User: What chemical problem does this site on a Fido domain-containing protein from unclassified Candidatus Peregrinibacteria pose for a 74-residue minibinder?

The target sequence is: MWWWQRGESEVSDYNVTYSKRVYKDAHVMAAYPASSLITDQEFCKALGHIQGEFLAIHPFREGNARTIKLVTNLIAVQTGRLPLAYDSSDEGRNRYIEAAKAAMLKEYDLMIALVKGALNASRPS

The starting binder is: QYSAETFDEELEEIASDLSDDELIFMLEGLIDILEKMIKQAKKSSGSSSKRAEKLSSYHKKVKKYLKEVKKRRQ

Reply: The site mixes oily and charged surfaces. A target helix presents Leu70, Val71, Leu74 and Ile75, while the loop leading into it sets Phe60 beside Arg61 and Glu62, with Arg66 close by. A binder has to cover the nonpolar parts while leaving the charges with partners or water. All structures here are computed, and every effect on binding is a model's judgment of the interface, not a measurement.

User: With the starting design as the reference, the first round mutates binder Glu22 to Gln. What happens?

Reply: Glu22, in the second helix, lies against target Phe60 and meets Arg61 through a salt bridge and a hydrogen bond to its backbone. Predicted affinity falls sharply, and the model cannot place the binder reliably. Glutamine is similar in size but neutral, which suggests that the charge matters.

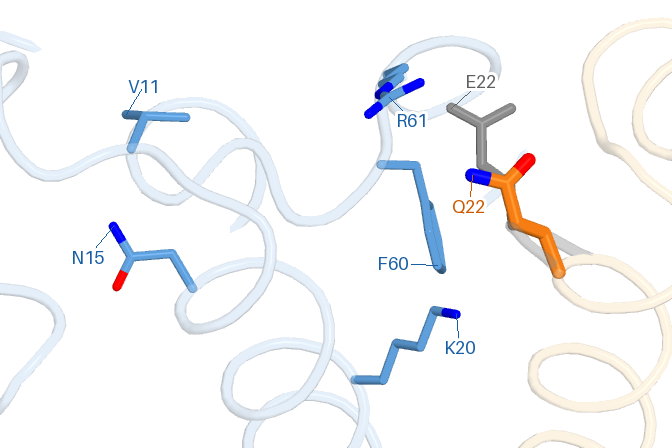
Glu22 to Gln near target Phe60 and Arg61, with the old side chain gray, the new one orange and target residues blue. Dashes in these pictures mark polar contacts in a single prediction; the description keeps to bonds found in a majority of the models.

User: What about Leu34 to Ala?

Reply: Leu34, also in the second helix, rests on target Leu74. The mutant ranks worse and has no dependable binding geometry. Alanine is probably too short to cover that leucine.

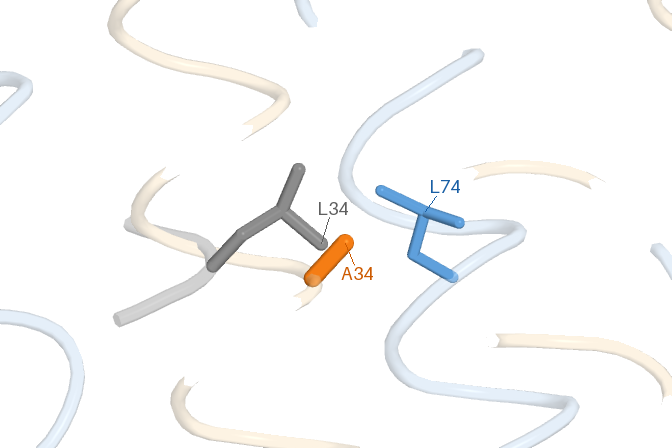
Leu34 to Ala, with target Leu74.

User: And Leu18 to Val?

Reply: From the loop between the first two helices, Leu18 touches target Phe60. Predicted affinity decreases steeply, leaving the binder's placement uncertain. Valine stays nonpolar but may lack the reach to meet the ring.

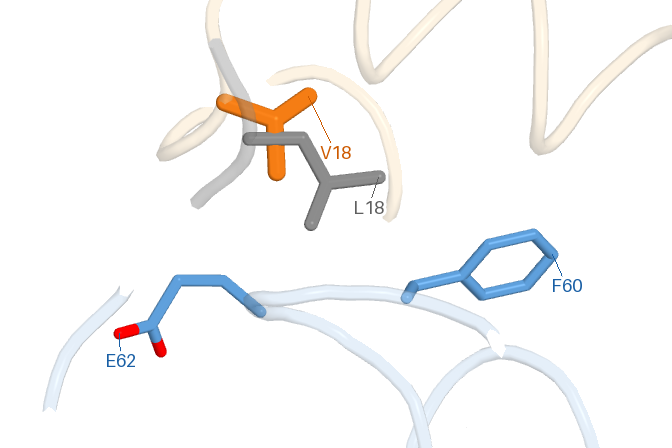
Leu18 to Val, with target Phe60 and Glu62.

User: How does Glu10 to Val fare?

Reply: Glu10, in the first helix, leans on target Leu70. This ranks far worse, and no convincing complex emerges. The contact alone doesn't explain that, though valine's branching near the backbone may unsettle the helix.

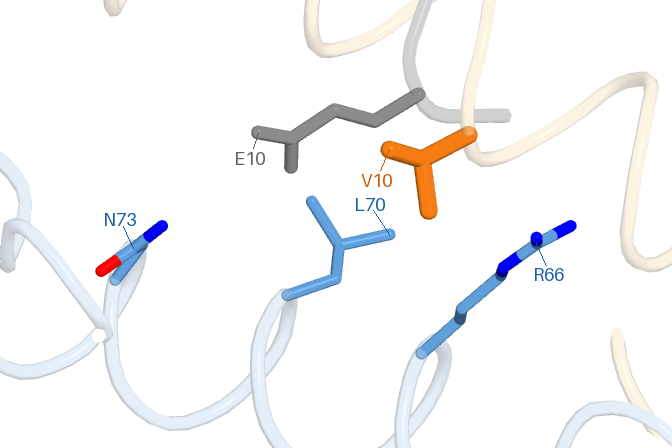
Glu10 to Val, with target Arg66, Leu70 and Asn73.

User: What does Phe7 to Ile do?

Reply: The ring of Phe7, in the first helix, spans target Leu70 and Leu74. Predicted affinity falls. Isoleucine only grazes Leu70, although binder Ile33 gains a contact with target Tyr23. The smaller side chain seems to cover too little of the patch.

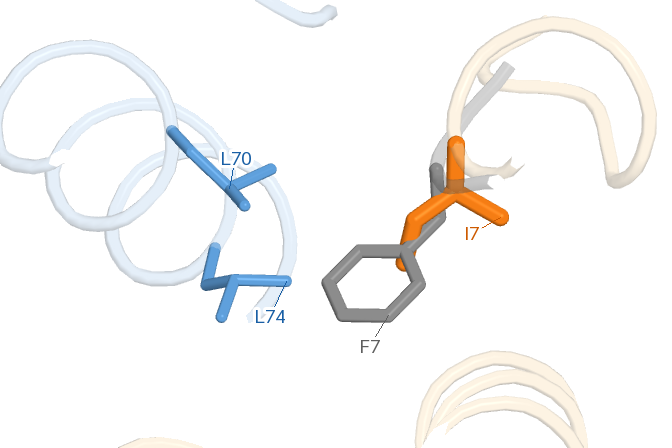
Phe7 to Ile, with target Leu70 and Leu74.

User: Suppose Leu18 goes to Arg.

Reply: This again replaces the leucine lying on target Phe60. The design ranks much worse, with no trustworthy docked arrangement. Arginine has length but brings a charge to an oily contact. Taken with valine, it suggests a need for both reach and nonpolar character.

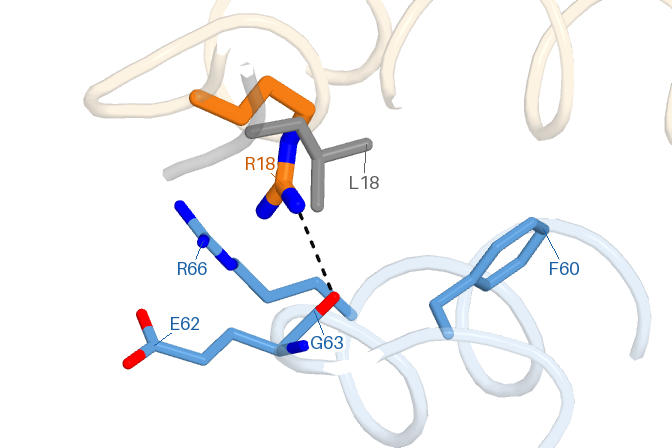
Leu18 to Arg, with target Phe60, Glu62 and Arg66.

User: And Glu22 to Tyr?

Reply: The glutamate being replaced touches target Phe60 and pairs with Arg61. There is a large decrease in predicted affinity, and the binding mode is unresolved. Tyrosine, like glutamine, cannot form the salt bridge, and its bulk may add to the cost.

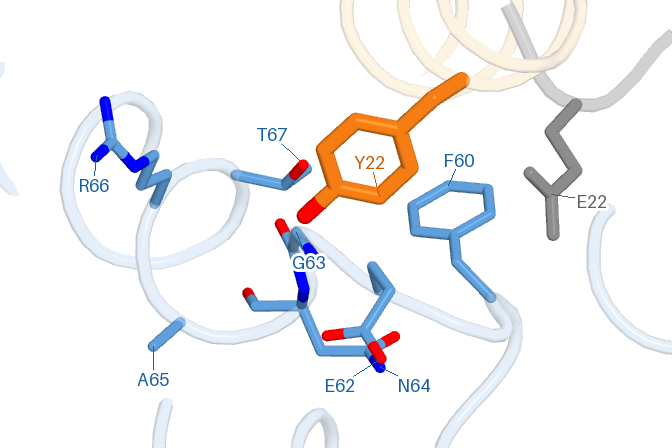
Glu22 to Tyr, overlaid on the reference pose, with target Phe60, Glu62 and Arg66.

User: What about Phe7 to Ala?

Reply: That removes the ring covering target Leu70 and Leu74. Predicted affinity falls a long way, and the model settles on no reliable complex. Alanine costs more than isoleucine, consistent with a need for nonpolar bulk.

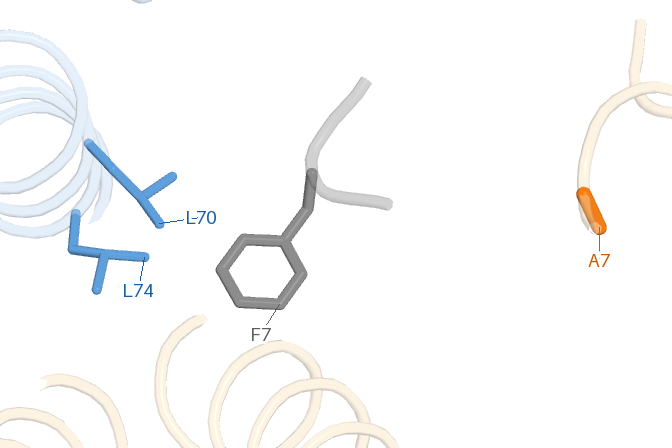
Phe7 to Ala, overlaid on the reference pose, with target Leu70 and Leu74.

User: How about Met26 to Lys?

Reply: Met26 extends from the second helix to target Phe60 and Thr67. Lysine ranks far worse, with the binder's position left in doubt. Both side chains are long and flexible, so the likely problem is burying a charge.

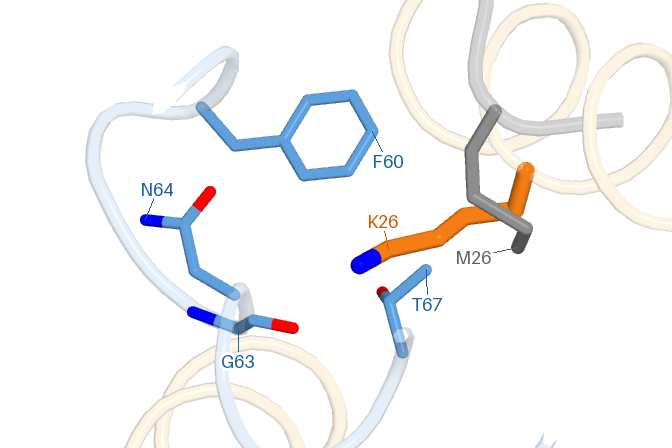
Met26 to Lys, overlaid on the reference pose, with target Phe60 and Thr67.

User: And Met37 to His?

Reply: Farther along that helix, Met37 nestles against target Leu74, Ile75 and Gln78. Predicted affinity decreases greatly, and no credible docking remains. A rigid, polar ring probably cannot follow this largely oily surface as methionine does.

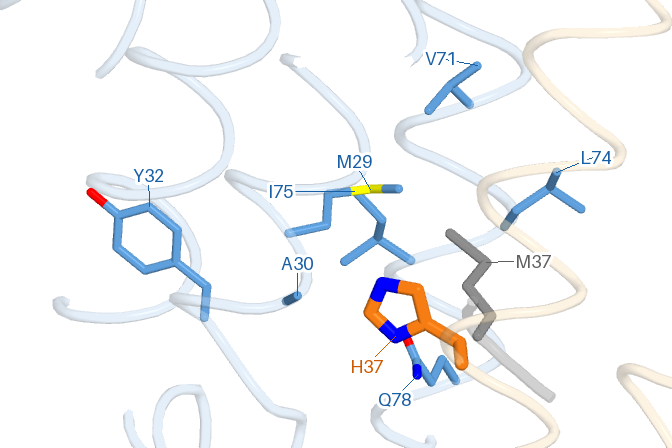
Met37 to His, overlaid on the reference pose, with target Leu74, Ile75 and Gln78.

User: What happens with Phe25 to Val?

Reply: Phe25, in the second helix, contacts target Val16 and Phe60. Predicted affinity rises, so this mutant becomes the reference. Valine sits against target Tyr23 instead. A compact nonpolar group may let the helix settle more comfortably than the large ring allows.

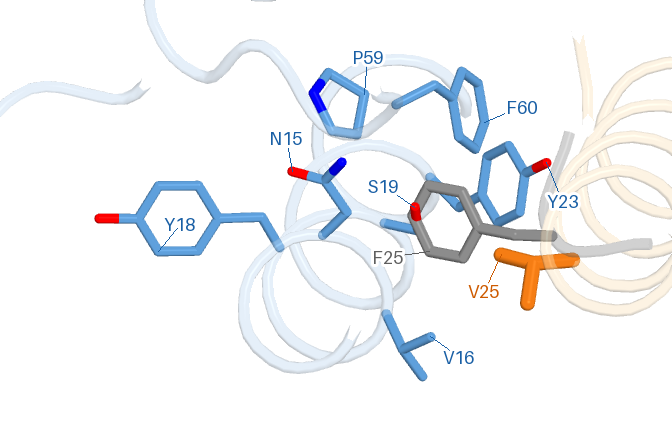
Phe25 to Val, with target Val16, Tyr23 and Phe60.

User: With Val25 in place, what does Leu55 to Tyr do?

Reply: In this reference, Leu55 of the third helix only brushes target Leu74 and Val77. The mutant ranks worse, so leucine stays. Tyrosine lies against Gln78 and hydrogen bonds to the backbone of Leu74 and Gln78, but binder Leu34 loses its contact with Leu74. The new bonds apparently don't make up for the disturbed packing.

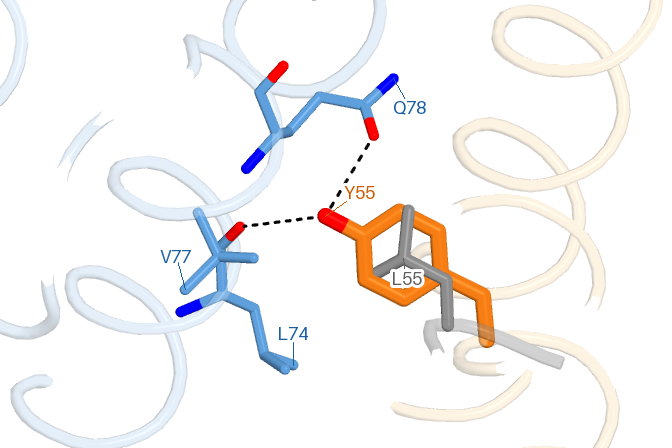
Leu55 to Tyr, with target Leu74, Val77 and Gln78.

User: How does Ile14 to Gln fare?

Reply: Ile14, in the first helix, fits against target Arg66, Thr67 and Leu70. Predicted affinity falls heavily, and the model finds no placement it can trust. An amide is probably a poor substitute in this snug hydrocarbon contact.

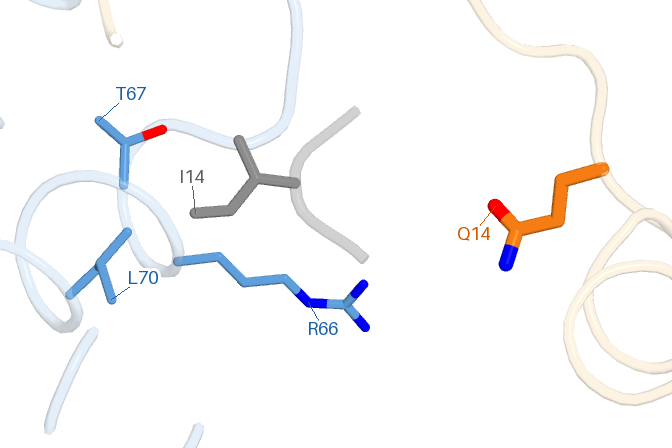
Ile14 to Gln, overlaid on the reference pose, with target Arg66, Thr67 and Leu70.

User: And Tyr58 to Val?

Reply: Tyr58 reaches from the third helix to target Leu74. The result ranks far worse. Valine makes no consistent contact with the target, presumably because it is too short.

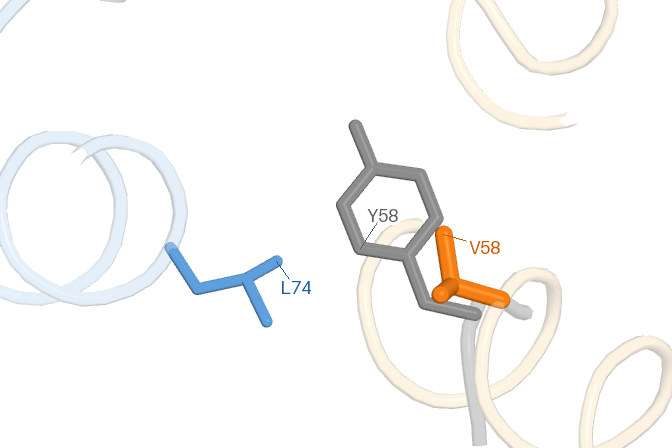
Tyr58 to Val, with target Leu74.

User: What about Tyr58 to Phe?

Reply: This takes the hydroxyl off the ring that meets target Leu74. Predicted affinity increases, and the new reference carries Phe58 along with Val25. Phenylalanine keeps the Leu74 contact, while binder Arg51 loses its packing against target Gln78. The ring likely supplies the reach that valine lacks, and it may suit oily surroundings better without the hydroxyl.

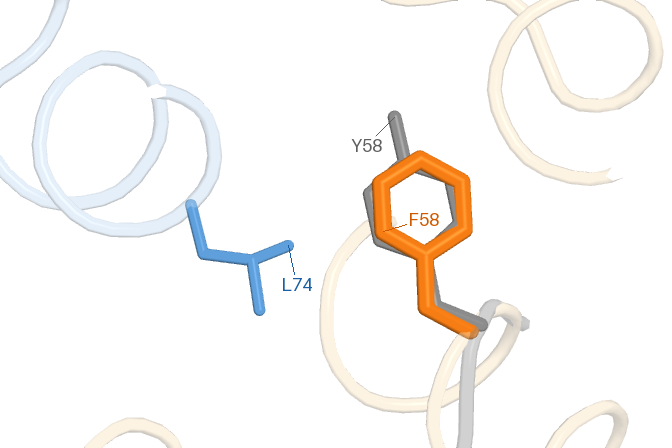
Tyr58 to Phe, with target Leu74.

User: And Ile14 to Val, on that reference?

Reply: Ile14 still touches target Arg66, Thr67 and Leu70. The mutant ranks much worse and is not carried forward. Valine keeps Arg66 and Thr67 but misses Leu70, and the binder shifts. Binder Glu13 loses its salt bridge to Arg66, Gln40 its hydrogen bond to the backbone of target Ala34, and Arg51 its contact with target Gly80. Together with the glutamine result, this suggests that isoleucine's full nonpolar shape helps seat the binder.

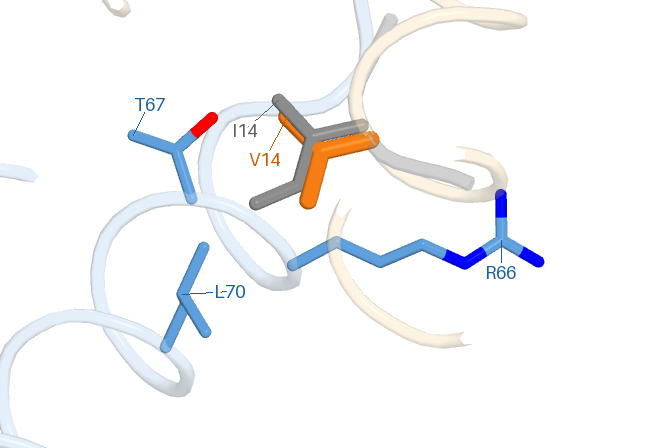
Ile14 to Val, with target Arg66, Thr67 and Leu70.

User: Which design is best overall?

Reply: The one combining Phe25 to Val and Tyr58 to Phe, which ranks far better than the start and has a confidently predicted interface.

Its sequence is: QYSAETFDEELEEIASDLSDDELIVMLEGLIDILEKMIKQAKKSSGSSSKRAEKLSSFHKKVKKYLKEVKKRRQ

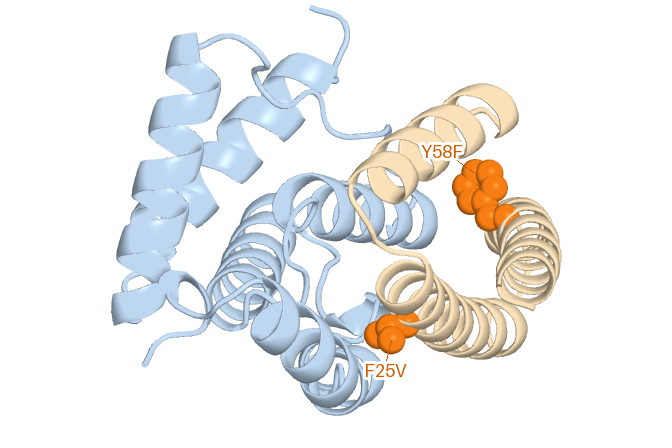
The final complex, with the target pale blue, the binder pale orange and the side chains that differ from the start as orange spheres.

User: So what does this target want from a binder?

Reply: The predictions favor well-fitted nonpolar cover in two regions. Along the target helix bearing Leu70 and Leu74, they favor a large ring at binder position 7, isoleucine at 14, leucine at 34 and 55, methionine at 37 and phenylalanine at 58. Around target Phe60, they favor Leu18, Met26 and a compact Val25, which in the final design touches target Ser19, Lys20, Tyr23 and Phe60.

Beside these, binder Glu22 is preferred over the neutral replacements tried, although the final model keeps its hydrogen bond to the Arg61 backbone without the salt bridge. Binder Glu13 and Asp17 pair with target Arg66 but are untested by mutation, and Glu10 is favored over valine for unclear reasons.

The predictions argue against shortening the side chains at 7, 14, 18, 34 and 58, putting polar or charged groups at 14, 18, 26 and 37, and gaining hydrogen bonds at the expense of existing packing.